# A minibinder against a DUF2267 protein

## The starting design

The starting design was a 77-residue minibinder that laid two helices against a largely helical target. That target was a DUF2267 domain-containing protein from a Candidatus Parcubacteria bacterium, possibly a single domain of it.

Target sequence: MPKTTLDTFDASIQKTNIMLKAVEDRFGWHDRNKAYLALRAVLTTLRDRLTPEHALGLGAQLPMIVRGFYYEGWRPQQTPLKMNKDEFVGEVERQINPMTYDMETEEMIKGVVAIVQDYTDPNEMRKIKKTLPEGIQNMLVPA

Starting binder sequence: SDQVDENFVDLAEGALKMAVLHLIENEGVPPSALTLENPAFRAFIREVVRKLAKLEFDDPDEELVDRLFERLIRRLQ

All structures were computed, and each mutation's effect on binding was likewise predicted rather than measured.

The binder's Ala15, Ala19, Val48, Lys51 and Leu52 gathered around the target's Phe9. On one side, binder His22, Leu23, Glu27 and Phe44 covered the target's N-terminal stretch around Thr5. Elsewhere, binder Met18 lay against target Met64, Arg67, Gly68 and Tyr71, and binder Leu55 against Ile13, Thr16, Asn17 and Leu20. Salt bridges joined binder Asp10, Lys17 and Lys51 to target Arg40, Glu72 and Asp10, respectively.

Each trial mutated the running best, initially the starting design, and was compared with it.

## Trial 1: Glu13 to Trp

Changing Glu13 to Trp in the binder's first helix left the score about level, and the mutation was not kept. Both side chains only grazed target Glu72, so the large indole ring apparently found little surface to bury.

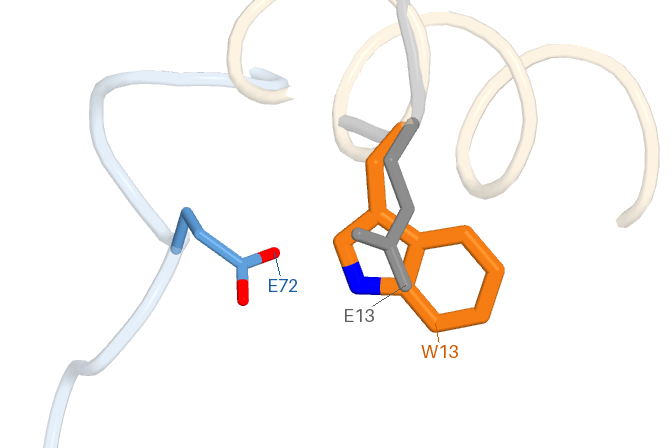
Binder Glu13 to Trp beside target Glu72, with the old side chain gray, the new one orange and target residues blue. Only one of the repeated predictions is pictured each time, with dashes for its possible hydrogen bonds; the discussion ignores those that don't recur across predictions.

## Trial 2: Glu27 to Phe

With Glu27 mutated to Phe, the design scored far below the running best. This first-helix glutamate had rested against target Pro2 and Thr4 and hydrogen-bonded to Thr5, including its backbone. The variant could not be placed reliably on the target, plausibly because a bulky ring cannot replace those polar interactions.

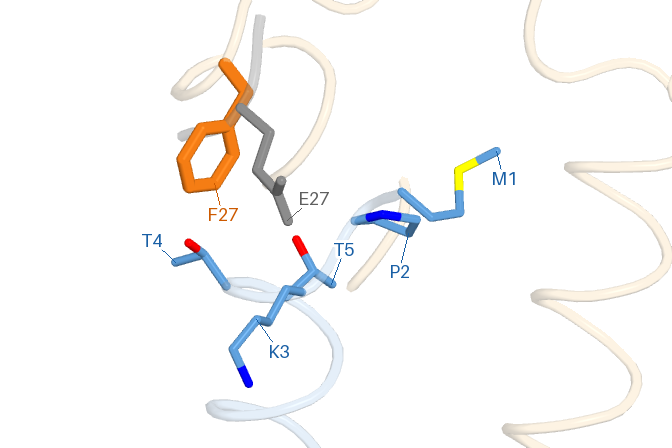
Binder Glu27 to Phe, overlaid on the earlier pose, with target Met1 through Thr5.

## Trial 3: Ala40 to Leu, Val48 to Ile and Leu55 to Tyr

Together, Ala40 to Leu, Val48 to Ile and Leu55 to Tyr were far inferior by the score, and no dependable binding mode emerged. All three enlarged side chains in the second helix. Ala40 had made no consistent target contact, but Val48 had touched target Phe9 and Leu55 had covered the patch from Ile13 to Leu20. Crowding was possible, though no single mutation could be blamed.

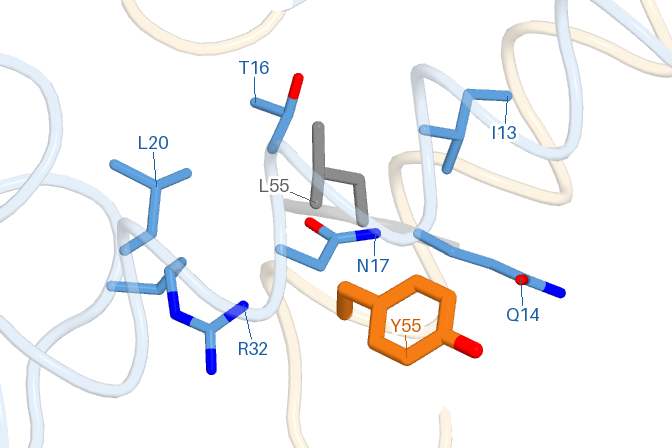
Binder Leu55 to Tyr with target Ile13, Gln14, Thr16, Asn17, Leu20 and Arg32.

## Trial 4: Glu27 to Leu

Mutating Glu27 to Leu was expected to hurt binding severely, and the binder's placement became uncertain. Leucine is closer to glutamate in size than phenylalanine is, yet its side chain cannot hydrogen-bond to target Thr5 either. This site seemed ill suited to a sizeable hydrophobic group.

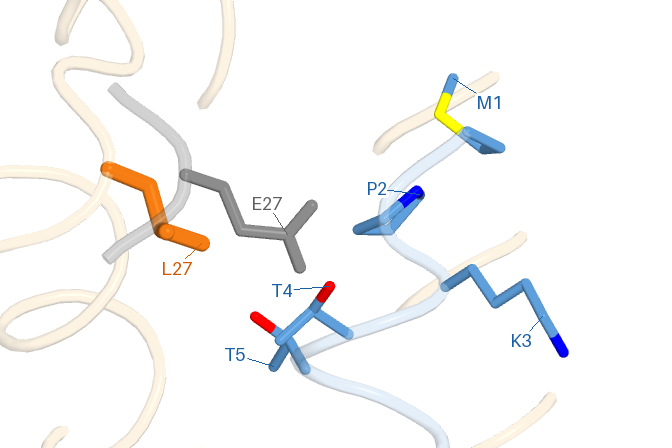
Binder Glu27 to Leu, overlaid on the earlier pose, with target Met1 through Thr5.

## Trial 5: Glu13 to Ser, Lys17 to Arg and Leu23 to His

The modelled interface deteriorated sharply under Glu13 to Ser, Lys17 to Arg and Leu23 to His, leaving no trustworthy pose. In the first helix, Glu13 had lain near target Glu72 and Lys17 had formed a salt bridge with it. Arginine preserved that positive charge, whereas histidine brought polarity to where Leu23 had met target Pro2 and Thr5. Either might have mattered.

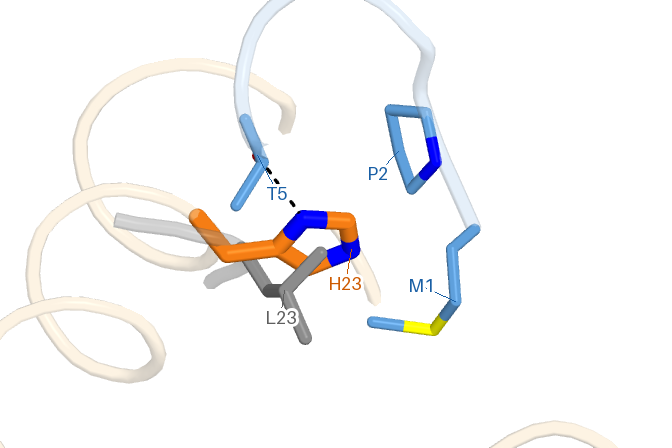
Binder Leu23 to His with target Met1, Pro2 and Thr5.

## Trial 6: Met18 to Tyr, Leu23 to Ile and Glu27 to Asp

Combining Met18 to Tyr, Leu23 to Ile and Glu27 to Asp scored far below the running best and left the docking unresolved. Tyrosine might have fitted the target's Met64 patch less well than flexible methionine. Isoleucine altered the branching beside target Pro2, and the shorter aspartate might not have reached Thr5. These effects could not be separated.

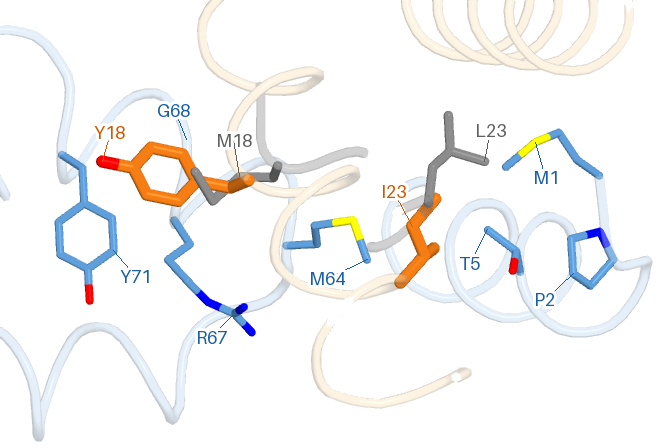
Binder Met18 to Tyr and Leu23 to Ile with target Pro2, Thr5, Met64, Arg67, Gly68 and Tyr71.

## Trial 7: Glu13 to Ser

On its own, Glu13 to Ser was superior by the score and became the running best. Serine hydrogen-bonded to target Glu72, which glutamate had only brushed, and binder Lys17 now also nestled against that residue. Exchanging a like charge for a hydrogen-bond donor probably helped. Tryptophan had also removed the charge, without benefit, so neutrality alone seemed insufficient. Serine by itself therefore did not explain trial 5.

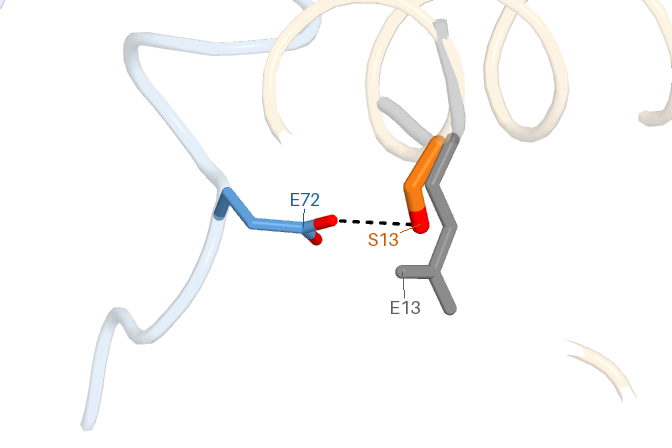
Binder Glu13 to Ser beside target Glu72.

## Trial 8: Glu56 to Gln

The modelled interface improved with Glu56 to Gln, which was carried forward. This second-helix glutamate had only skimmed target Leu20, Arg32, Asn33 and Tyr36, while glutamine settled against Arg32. Binder Lys17 lost its added packing on Glu72. Charge pairing would have favored glutamate near an arginine, but no salt bridge had formed, and a neutral amide may have been easier to bury.

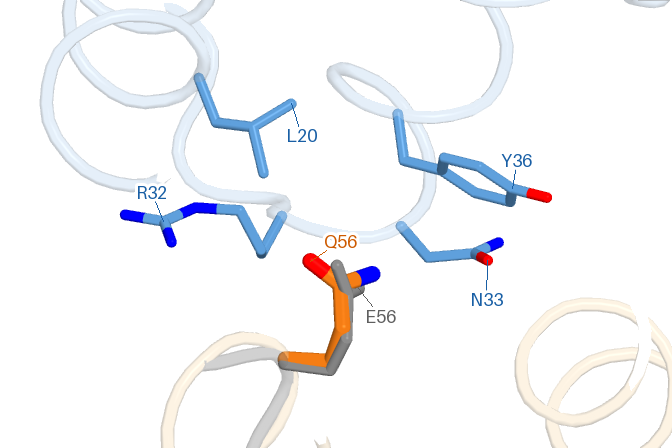
Binder Glu56 to Gln with target Leu20, Arg32, Asn33 and Tyr36.

## Trial 9: His22 to Arg

Replacing His22 with Arg proved inferior by the score. In the first helix, histidine had fitted among target Thr4, Thr5, Thr8 and Met64, hydrogen-bonding to Thr5. Arginine hydrogen-bonded to Thr8 and still touched Met64, but gave up Thr4 and Thr5. A compact ring seemed to fill this threonine-lined site better than a long, charged chain.

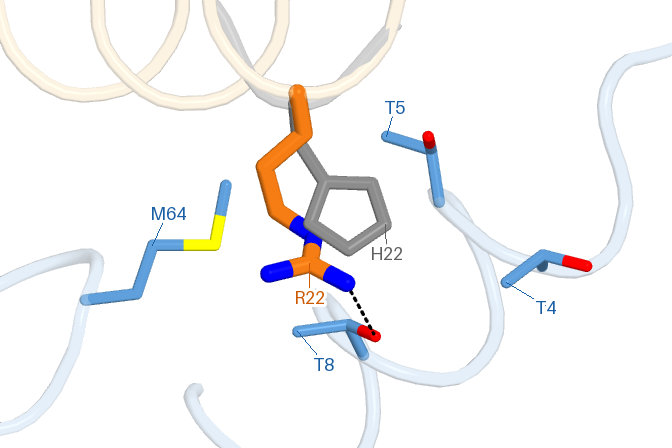
Binder His22 to Arg with target Thr4, Thr5, Thr8 and Met64.

## Trial 10: Glu47 to Gln

Glu47 to Gln made no appreciable difference to the score and was not retained. In the running best, this second-helix glutamate touched target Met1 and Leu6, whereas glutamine kept only Met1. Its charge appeared to matter little.

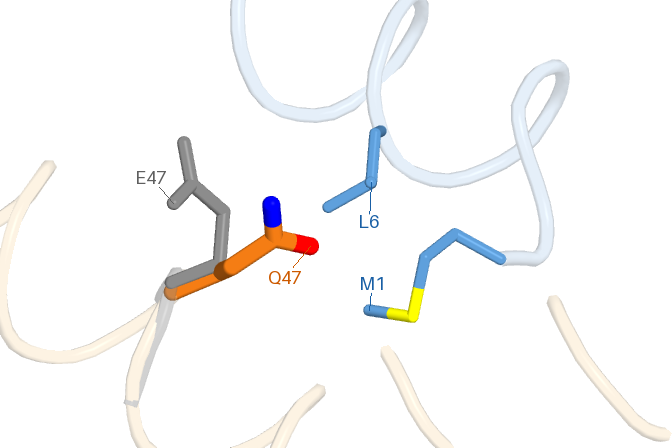
Binder Glu47 to Gln with target Met1 and Leu6.

## Trial 11: Phe44 to Tyr, Val48 to Glu and Leu52 to Arg

Introducing Phe44 to Tyr, Val48 to Glu and Leu52 to Arg was expected to hurt binding greatly, and no convincing complex resulted. Phe44 had covered target Pro2, Thr5 and Leu6, while Val48 and Leu52 had flanked Phe9. Burying charges beside that nonpolar ring was a likely cost, although neither charged mutation was tested alone.

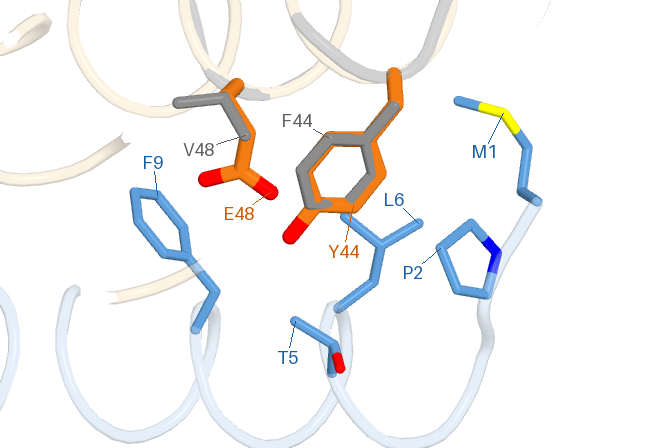
Binder Phe44 to Tyr and Val48 to Glu, overlaid on the earlier pose, with target Met1, Pro2, Thr5, Leu6 and Phe9.

## Trial 12: Asn7 to Asp, Phe41 to Tyr and Lys54 to His

The variant with Asn7 to Asp, Phe41 to Tyr and Lys54 to His scored above the running best and replaced it. In the first helix, Asp7 kept asparagine's hydrogen bond to target Asn33, added packing against Asn33 and Leu37, and made a backbone hydrogen bond with Tyr36. Binder Lys17 again lay against Glu72. Positions 41 and 54, in the second helix, had no lasting target contact before or after. Asp7 offered the most visible explanation, but the gain belonged to the set.

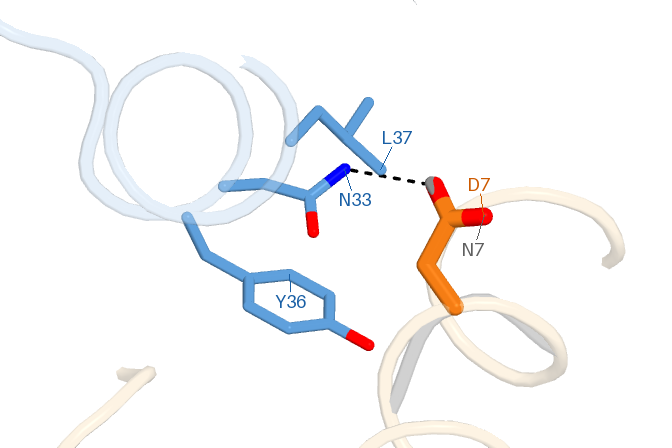
Binder Asn7 to Asp with target Asn33, Tyr36 and Leu37.

## Trial 13: Leu23 to Gln, Glu27 to Phe and Lys51 to Val

A large deterioration of the modelled interface followed Leu23 to Gln, Glu27 to Phe and Lys51 to Val, with the pose left in doubt. Phe27 had already had this effect alone. In addition, glutamine made the contact with target Pro2 more polar, and valine could not sustain Lys51's salt bridge to target Asp10. Their separate costs remained unknown.

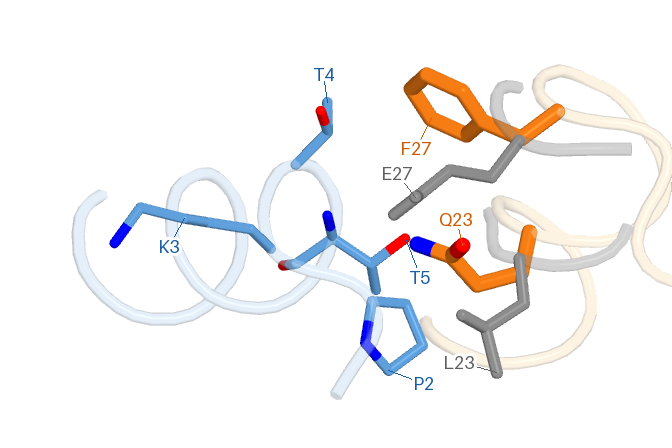
Binder Glu27 to Phe and Leu23 to Gln, overlaid on the earlier pose, with target Pro2 through Thr5.

## Trial 14: Val48 to Ala

Trimming Val48 to Ala put the design below the running best. Alanine still touched target Phe9, but presumably filled the space less completely. Contacts shifted elsewhere too: binder Leu11 gained target Phe69, while binder Asp7 lost its backbone hydrogen bond with Tyr36 and His22 lost Thr4.

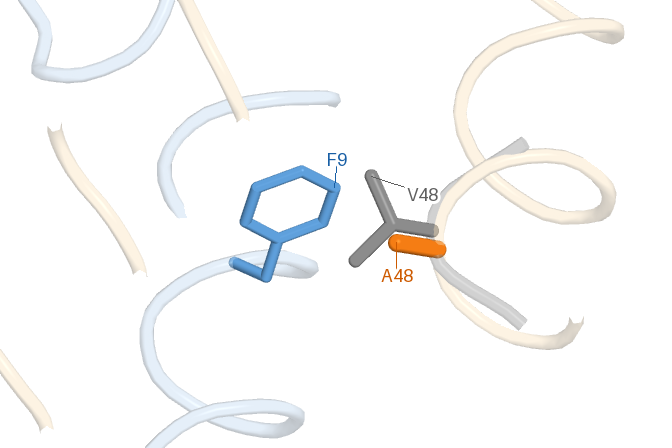
Binder Val48 to Ala beside target Phe9.

## Trial 15: Ala19 to Val, Glu27 to Ala and Phe44 to Tyr

Taken together, Ala19 to Val, Glu27 to Ala and Phe44 to Tyr were inferior by the score. Val19 stayed on target Phe9, but binder Ala15 lost touch with it. Ala27 gave up the hydrogen bonds to target Thr5. Tyr44 formed one to Thr5, keeping Leu6 and trading Pro2 for Met1. A defined pose thus survived without Glu27, perhaps because alanine was small or because tyrosine partly compensated.

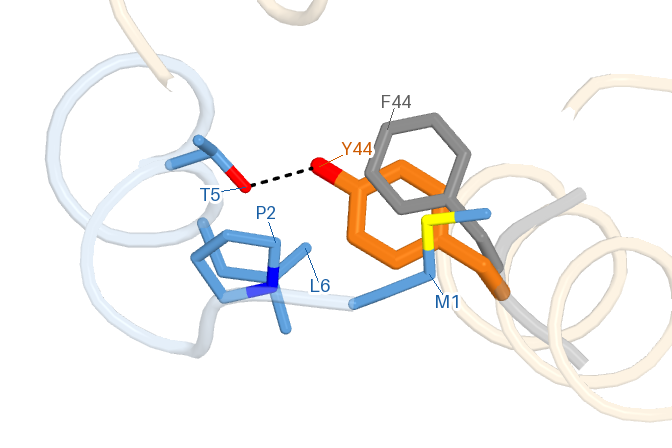
Binder Phe44 to Tyr with target Met1, Pro2, Thr5 and Leu6.

## Trial 16: Gly14 to Gln

Gly14 to Gln scored far below the running best. This first-helix glycine had scarcely met target Gly68, Phe69 and Glu72, whereas glutamine pressed against them and hydrogen-bonded to Glu72. However, binder Met18 lost target Tyr71, Lys17 lost its packing on Glu72, and Asp7 lost its backbone hydrogen bond with Tyr36. The added side chain may have wedged the helix out of position, outweighing its own new contacts.

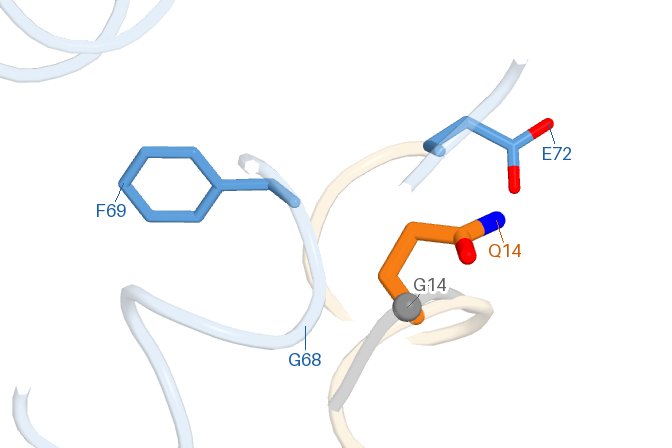
Binder Gly14 to Gln with target Gly68, Phe69 and Glu72.

## The final design

The best design overall came from trial 12 and carried Asn7 to Asp, Glu13 to Ser, Phe41 to Tyr, Lys54 to His and Glu56 to Gln. It scored far above the starting design, with a confidently predicted interface.

Final binder sequence: SDQVDEDFVDLASGALKMAVLHLIENEGVPPSALTLENPAYRAFIREVVRKLAHLQFDDPDEELVDRLFERLIRRLQ

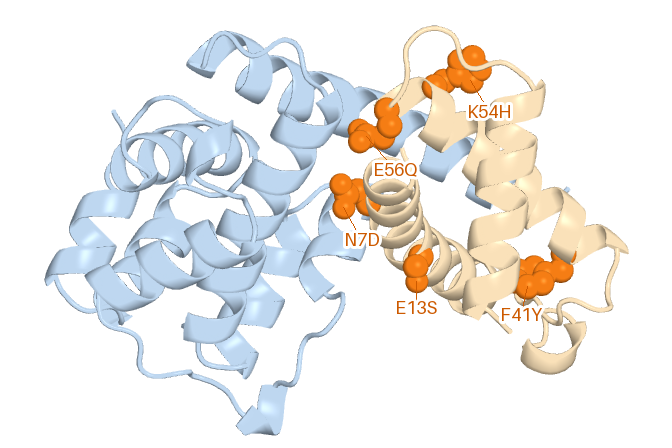
The final complex, with the target pale blue, the binder pale orange and the side chains that differ from the start as orange spheres.

## What this target wants from a binder

The predictions favored a close-fitting nonpolar surround for target Phe9, built from binder Ala15, Ala19, Val48 and Leu52. Binder Met18, Leu23, Phe44 and Leu55 extended this packing, and Asp10, Lys17 and Lys51 supplied salt bridges, though none of these seven was tested singly. At target Thr5, the preferred binder residues were the compact His22 and the hydrogen-bond acceptor Glu27.

The predicted gains came at the rim: a small donor at binder position 13 facing target Glu72, a neutral amide at 56 against Arg32, and Asp7 near Asn33 together with Tyr41 and His54.

The predictions argued against large hydrophobic side chains at binder position 27, arginine at 22, shrinking Val48 and, less certainly, placing charges at 48 and 52. They also favored leaving Gly14 small, since new contacts there came at the expense of the surrounding fit.